# Mutations in a minibinder against a Rhodospirillales STAS domain-containing protein

Target sequence: MDYAFTTIEGCDGILLSGRCTYEDGTRFHDMLRDWDFAASPKVPIDLRFVTFIDSAAIGMMFILANRCREAGGHIIASGAAPHILRALRRAALDRYMEFR

Starting binder, 72 residues: NKNEKEFEKVFELAVKFHKIIKKSGKGDKKAIKKLEKLIKKLKKMKKENSDPLVKAAMEFVYDHIIDVLDSN

Modelled complex:
């Protein structure tokens, strides 16, 4: 899993790419540490280049959603391929973040 | 940050789950025992936490482990 902080529709946001798996915990925690949740109440996340997600990576999405909620904000996740979107919806993450 | 601690525990259990299934084949009795231990731990954690987001994360991992156990 790779991440980049970039501009998404005029806001600072996060681009995720590649395979998001149980092996990516360190990189995910680096991303959480480096992102300034207090500076942006909305967190746009681009999922167009995510090719695979496992249940540990879903757990990482819950941690991200909690961090955003604690800062008074929310996540807008966009561009997920159908199989990625199905996994996220099966986990009920659509109750805690917006999917476009 | 009480809930963050619980989310990290759920993440760690999901990592353990994936490591077990990566190393095991279908019908591996040792792997089944390990998965049953994870189920017990998740059930206990779920009873002890009332936050809806933490419970959703626990439910997701629980359901995945059950799916694997039912297919063996």
């Amino acid at each position: 899993m790779d991440y980049a902080f970039t501009t998404i529709e005029g806001c600072d946001g996060i681009l995720l790419s590649g395979r998001c798996t149980y092996e990516d915990g360190t990189r995910f925690h680096d991303m959480l540490r480096d992102w300034d949740f207090a500076a942006s109440p909305k967190v746009p996340i681009d999922l167009r280049f995510v090719t695979f997600i496992d249940s540990a990576a879903i757990g990482m999405m819950f941690i991200l959603a909690n961090r955003c909620r604690e800062a008074g904000g929310h996540i807008i996740a966009s561009g997920a391929a159908p199989h990625i979107l199905r996994a996220l919806r099966r986990a009920a993450l659509d109750r805690y973040m917006e999917f476009r | 940050n009480k809930n963050e601690k619980e989310f990290e525990k759920v993440f760690e259990l999901a990592v353990k789950f994936h490591k077990i299934i990566k190393k095991s084949g279908k019908g591996d009795k040792k792997a089944i025992k390990k998965l049953e231990k994870l189920i017990k731990k998740l059930k206990k954690m779920k009873k002890e936490n009332s936050d809806p987001l933490v419970k959703a994360a626990m439910e997701f991992v629980y359901d995945h482990i059950i799916d694997v156990l039912d297919s063996n």

The site on this STAS domain-containing protein is mostly helical. The target's Ile58, Met60, Phe62 and Ile63 form a hydrophobic centre, bordered by Tyr22, His29, Asp54, Ser55 and the positively charged Arg67, Arg69 and Arg90. The binder covers it with helices 1 and 3.

All structures and outcomes here are computed, and none is measured. Each mutant is made from the working design, the best so far, and compared with it.

## His18 to Ser

Due to this mutation, the predicted interaction is undermined. In helix 1, His18 lies against the target's Tyr22, Asp54 and Ser55, hydrogen bonding to both backbone and side chain of Ser55. The mutant cannot be placed reliably, but serine is probably too short to reach these partners.

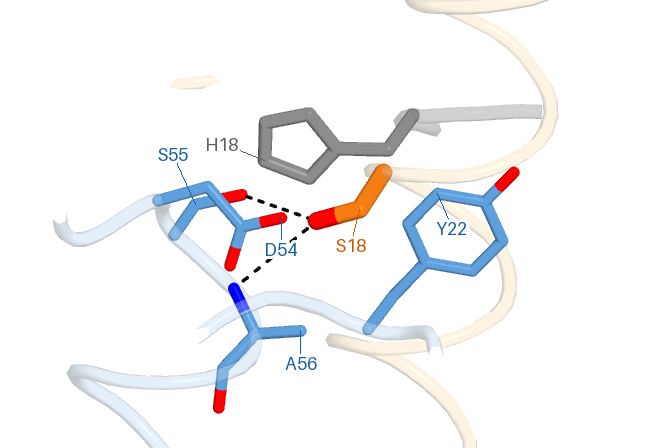
His18 to Ser, with the old side chain gray, the new one orange, and the target's Tyr22, Asp54, Ser55 and Ala56 blue. In every panel, a dashed line is a polar contact in that particular model; a bond that most other predictions lack is treated as absent in the text.

## Phe17 to Met

Following this mutation, modelled binding is essentially unaltered, and Phe17 stays. Either helix 1 side chain only grazes the target's Ser55. The binder's His64 gains a hydrogen bond to that serine while His18 loses one to its backbone, changes that may offset each other.

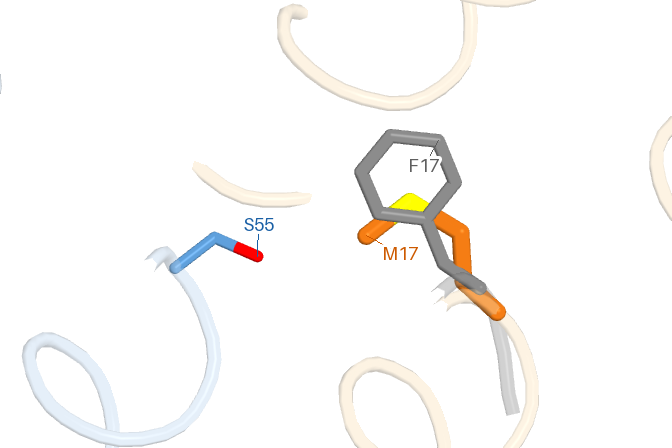
Phe17 to Met beside the target's Ser55.

## Phe60 to Leu

For Phe60 to Leu, predicted binding is sharply down. The ring, on helix 3, rests on the target's Ser55, Ile58 and Ala91. The mutant's pose is uncertain, but the smaller leucine plausibly covers too little of this surface.

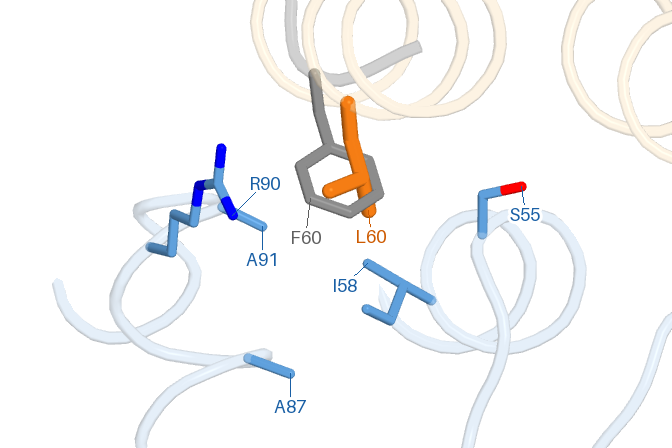
Phe60 to Leu with the target's Ser55, Ile58, Ala87, Arg90 and Ala91.

## Phe7 to Met and Val15 to Asn

Computed binding by this double mutant trails far behind that of the working design, with no dependable pose. In helix 1, Phe7 meets the target's Phe62, Ile63 and Asn66, and Val15 meets its Tyr22. Flexible methionine or polar asparagine could loosen this packing, but their effects cannot be separated.

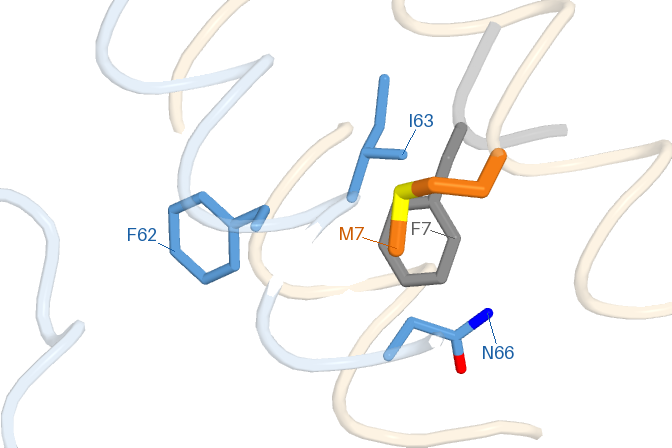
Phe7 to Met with the target's Phe62, Ile63 and Asn66.

## Glu8 to Leu

Computationally, the Leu8 mutant binds less favorably than the working design. Glu8, in helix 1, touches and hydrogen bonds to the target's His29. Leucine cannot make that bond, a likely reason for the loss, although its own contacts are unresolved.

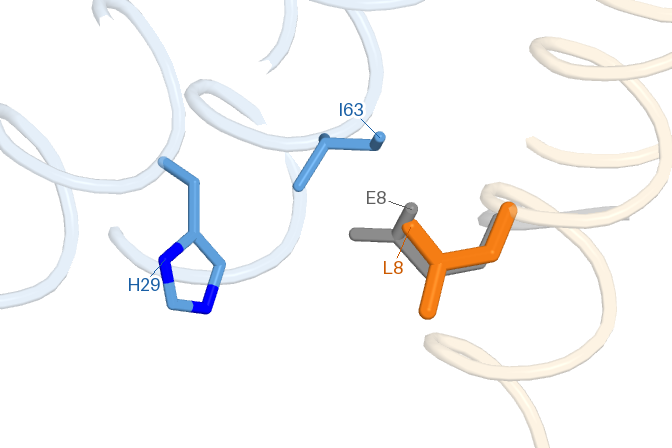
Glu8 to Leu with the target's His29 and Ile63.

## Ala57 to Val

Due to Ala57 to Val, the modelled interaction is severely undermined. The alanine, in helix 3, sits against the target's Phe62. No trustworthy pose emerges for valine, whose branching next to the backbone may crowd this spot or strain the helix.

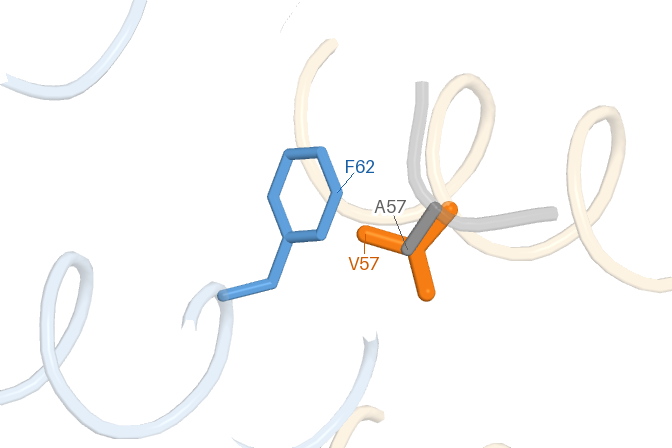
Ala57 to Val beside the target's Phe62.

## Glu4 to Tyr and Asp51 to Glu

Following these mutations, predicted binding is greatly reduced. Glu4 in helix 1 and Asp51 in a binder loop form salt bridges with the target's Arg67 and Arg69, respectively. Tyrosine removes one charge and glutamate moves the other outward. Either could contribute, and the mutant's geometry is unclear.

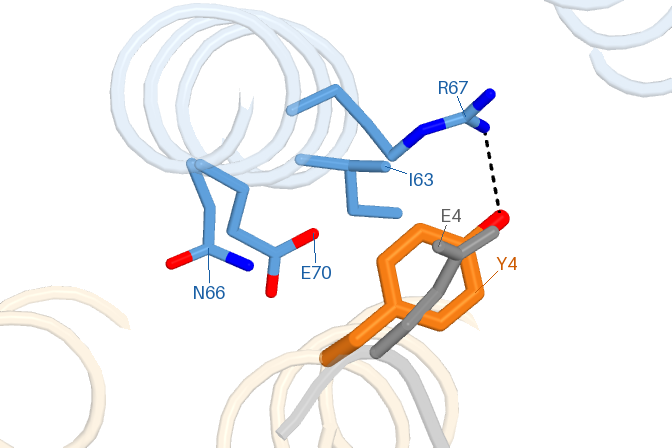
Glu4 to Tyr with the target's Ile63, Asn66, Arg67 and Glu70.

## Glu4 to Asp

For Glu4 to Asp, predicted binding is flat, so Glu4 stays. The shorter acid keeps the salt bridge to the target's Arg67 and remains near its like-charged Glu70. It trades packing against Arg67 for a hydrogen bond to the target's Asn66, apparently an even exchange.

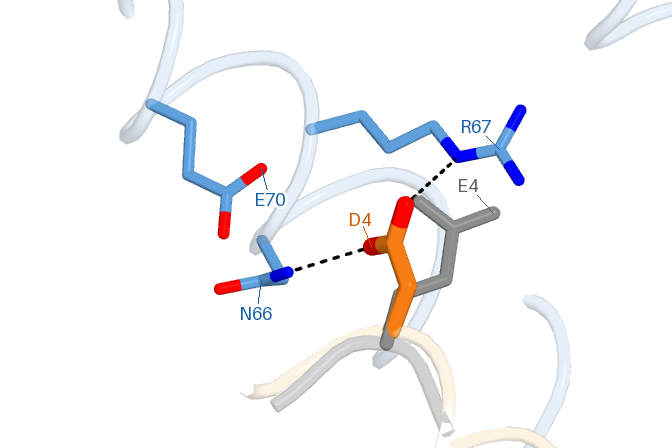
Glu4 to Asp with the target's Asn66, Arg67 and Glu70.

## Glu4 to Asp and His18 to Tyr

Modelled binding by this double mutant trails that of the working design. Since Asp4 alone is neutral, suspicion falls on Tyr18. Its bulky ring may be unable to reproduce histidine's hydrogen bonds to the target's Ser55, though there is no reliable structure to confirm this.

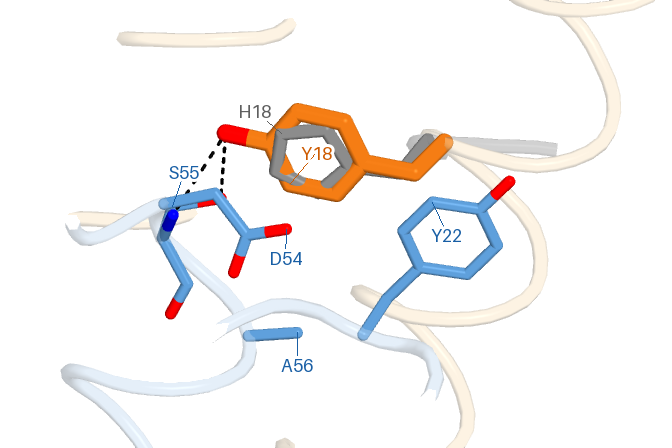
His18 to Tyr with the target's Tyr22, Asp54, Ser55 and Ala56.

## Phe7 to Tyr

Computationally, the Tyr7 mutant binds less well than the working design, and its placement is uncertain. Phe7 lies against the target's hydrophobic Phe62 and Ile63, where an added hydroxyl may lack room or be costly to bury.

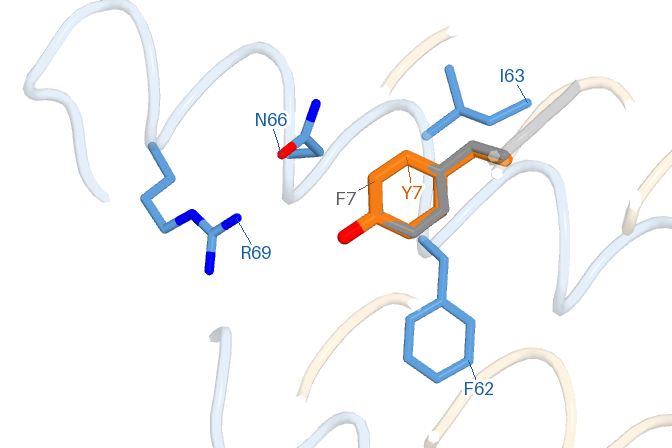
Phe7 to Tyr with the target's Phe62, Ile63, Asn66 and Arg69.

## Asp51 to Asn

Due to this mutation, the predicted interaction is weakened. Asparagine has roughly the shape of aspartate without its charge. The pose is unresolved, but losing the salt bridge to the target's Arg69 is the likely cost.

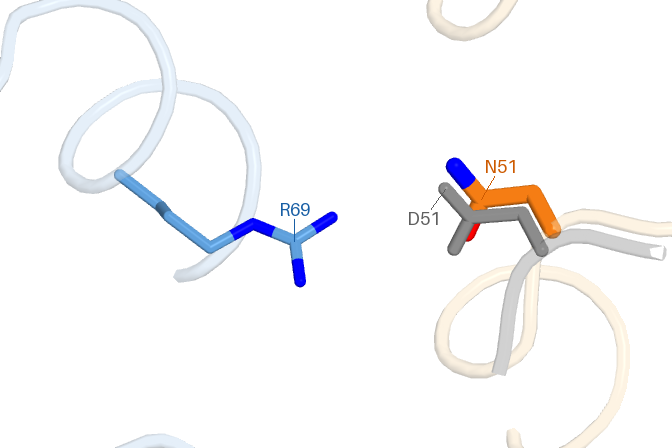
Asp51 to Asn beside the target's Arg69.

## Ala57 to Asn

Following Ala57 to Asn, computed binding is enhanced, and this mutant becomes the working design. Asparagine leans on the target's Phe62 as alanine does, while the backbone of the binder's Pro52 loses its hydrogen bond to the target's Tyr96. These contacts do not explain the gain.

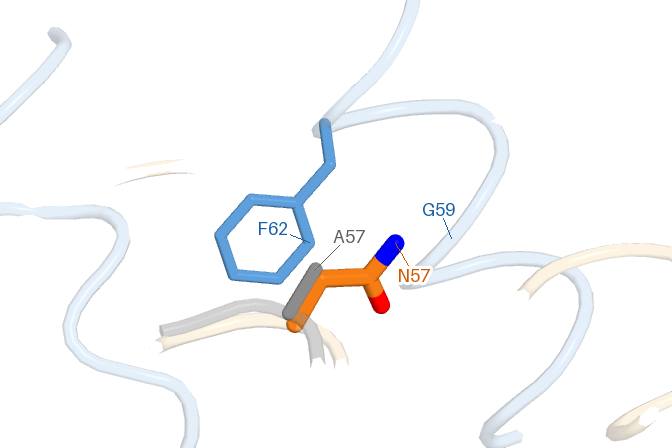
Ala57 to Asn with the target's Gly59 and Phe62.

## Asp51 to Glu

For Asp51 to Glu, predicted binding is down. The salt bridge to the target's Arg69 survives, but the binder's Leu53 no longer rests on that arginine. Charge alone seems insufficient: the longer acid may hold Arg69 in a position less suited to packing.

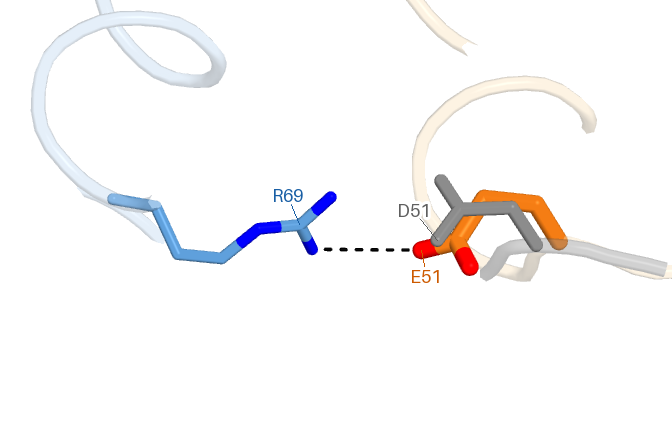
Asp51 to Glu beside the target's Arg69.

## Asn57 to Leu

Modelled binding by the Leu57 mutant falls short of that of the working design. Leucine keeps the contact with the target's Phe62 and also reaches its Gly59. The binder's Phe11 gains contact with the target's Ile63, while Glu4 stops packing against the target's Arg67. The extra bulk may shift how the helices sit, so added hydrophobic contact need not help.

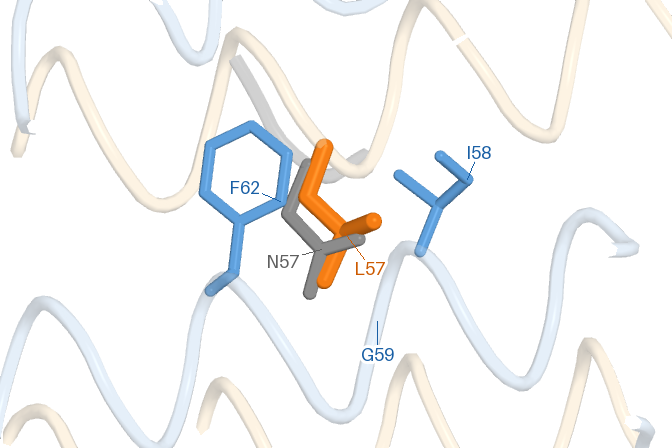
Asn57 to Leu with the target's Ile58, Gly59 and Phe62.

## Lys19 to Arg

Computationally, the Arg19 mutant binds comparably to the working design and is not kept. Both long, positive side chains reach from helix 1 to lie against the target's Tyr22, which probably makes them interchangeable.

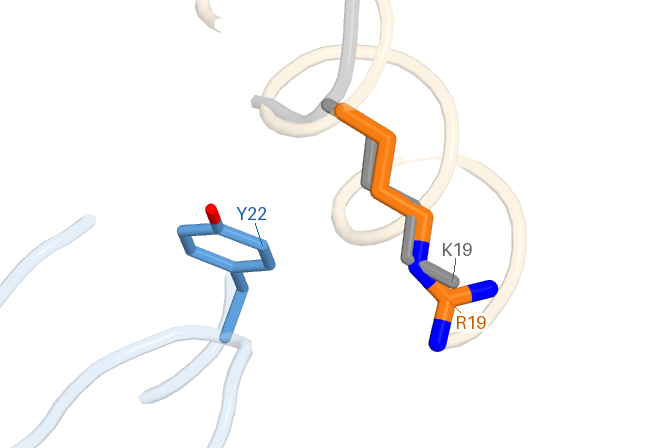
Lys19 to Arg beside the target's Tyr22.

## Phe60 to Tyr

Due to Phe60 to Tyr, the predicted interaction is reinforced, and Tyr60 joins Asn57 in the working design. In this background both rings contact the target's Ser55, Ile58, Arg90 and Ala91, and with tyrosine the binder's Glu8 also touches the target's Ile63. Tyrosine preserves the aromatic surface that leucine lacks. Its hydroxyl may suit the polar edge near Arg90, although no new hydrogen bond appears.

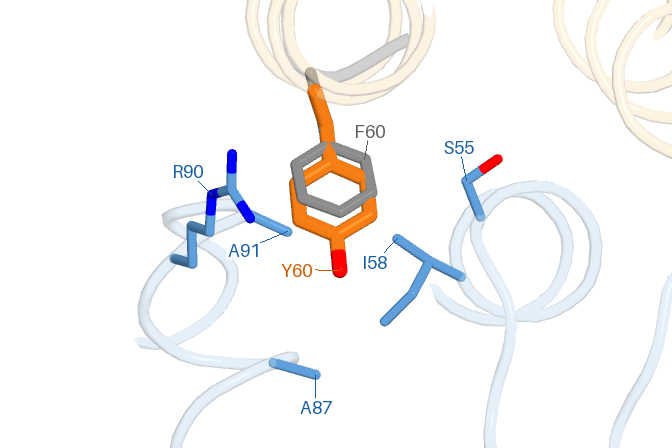
Phe60 to Tyr with the target's Ser55, Ile58, Ala87, Arg90 and Ala91.

## Phe7 to Leu and His18 to Glu

Following these mutations, modelled binding is greatly enhanced, and both enter the working design. Leu7 keeps phenylalanine's contacts with the target's Phe62, Ile63 and Asn66. Glu18 keeps histidine's packing against the target's Tyr22 and Asp54 and its hydrogen bonds to Ser55, despite bringing a negative charge close to Asp54.

Elsewhere, the binder's Phe11 and Lys22 gain contacts with the target's Ile63 and Tyr22, respectively, and its Pro52 regains the backbone hydrogen bond to the target's Tyr96. This suggests a better overall seating, but neither mutation can be credited alone.

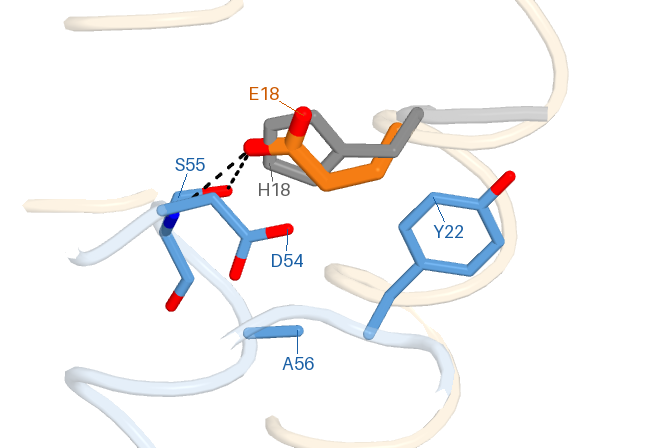
His18 to Glu with the target's Tyr22, Asp54, Ser55 and Ala56.

## Ala56 to Thr

For the binder's Ala56 to Thr, in helix 3, predicted binding is flat, and alanine stays. Threonine still touches the target's Phe62 and adds packing and a hydrogen bond with its Tyr96. The binder's Tyr60 loses contact with the target's Arg90, which may cancel the benefit.

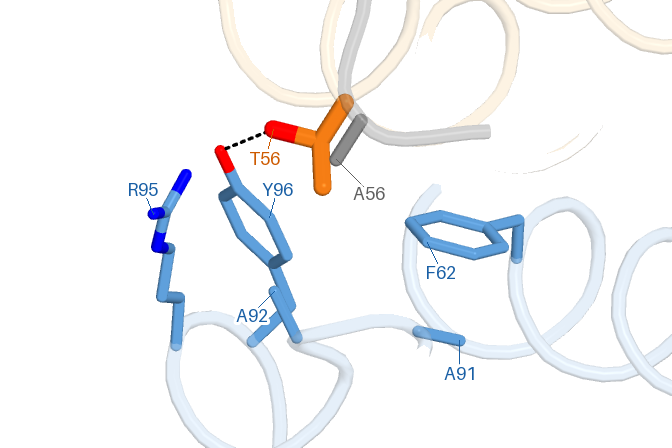
The binder's Ala56 to Thr with the target's Phe62, Ala91, Ala92, Arg95 and Tyr96.

## Lys19 to Arg, in the updated working design

Computed binding by the Arg19 mutant again resembles that of the working design, so Lys19 remains. Either residue lies against the target's Tyr22, and arginine adds no new partner.

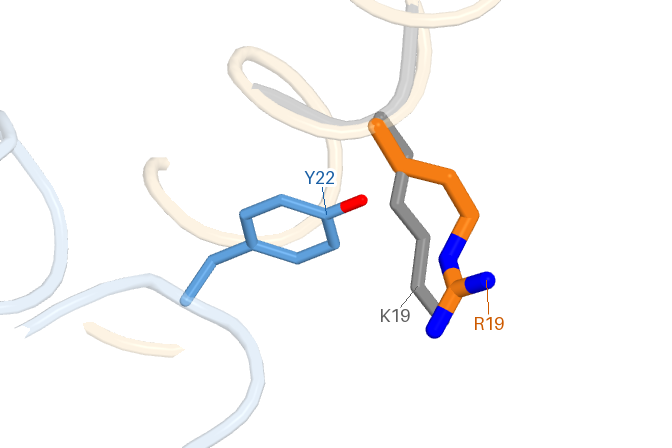
Lys19 to Arg with the target's Tyr22.

## The final design

The best design overall is: NKNEKELEKVFELAVKFEKIIKKSGKGDKKAIKKLEKLIKKLKKMKKENSDPLVKANMEYVYDHIIDVLDSN

It carries Phe7 to Leu, His18 to Glu, Ala57 to Asn and Phe60 to Tyr. It is predicted to bind far better than the starting design, and its interface is modelled with confidence.

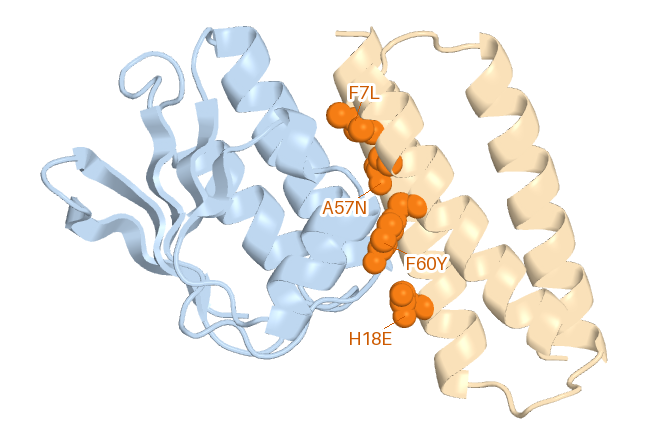
The final complex, with the target pale blue, the binder pale orange and side chains that differ from the start as orange spheres.

## What this target wants from a binder

The predictions favor nonpolar cover for the target's centre, supplied by the binder's Leu7, Phe11 and Leu53, though the last two are untested by mutation. Binder position 60 prefers an aromatic ring, tyrosine over phenylalanine, and position 57 does best with asparagine against the target's Phe62.

At the rim, they favor a side chain at binder position 18 that hydrogen bonds to the target's Ser55: histidine, or glutamate, which is tested only alongside Leu7. They also favor Glu8 facing the target's His29, either acid at position 4 facing its Arg67, and specifically aspartate at 51 facing its Arg69.

In the binder, the predictions argue against tyrosine at 7, leucine at 8 or 60, serine and probably tyrosine at 18, asparagine or glutamate at 51, and valine or leucine at 57.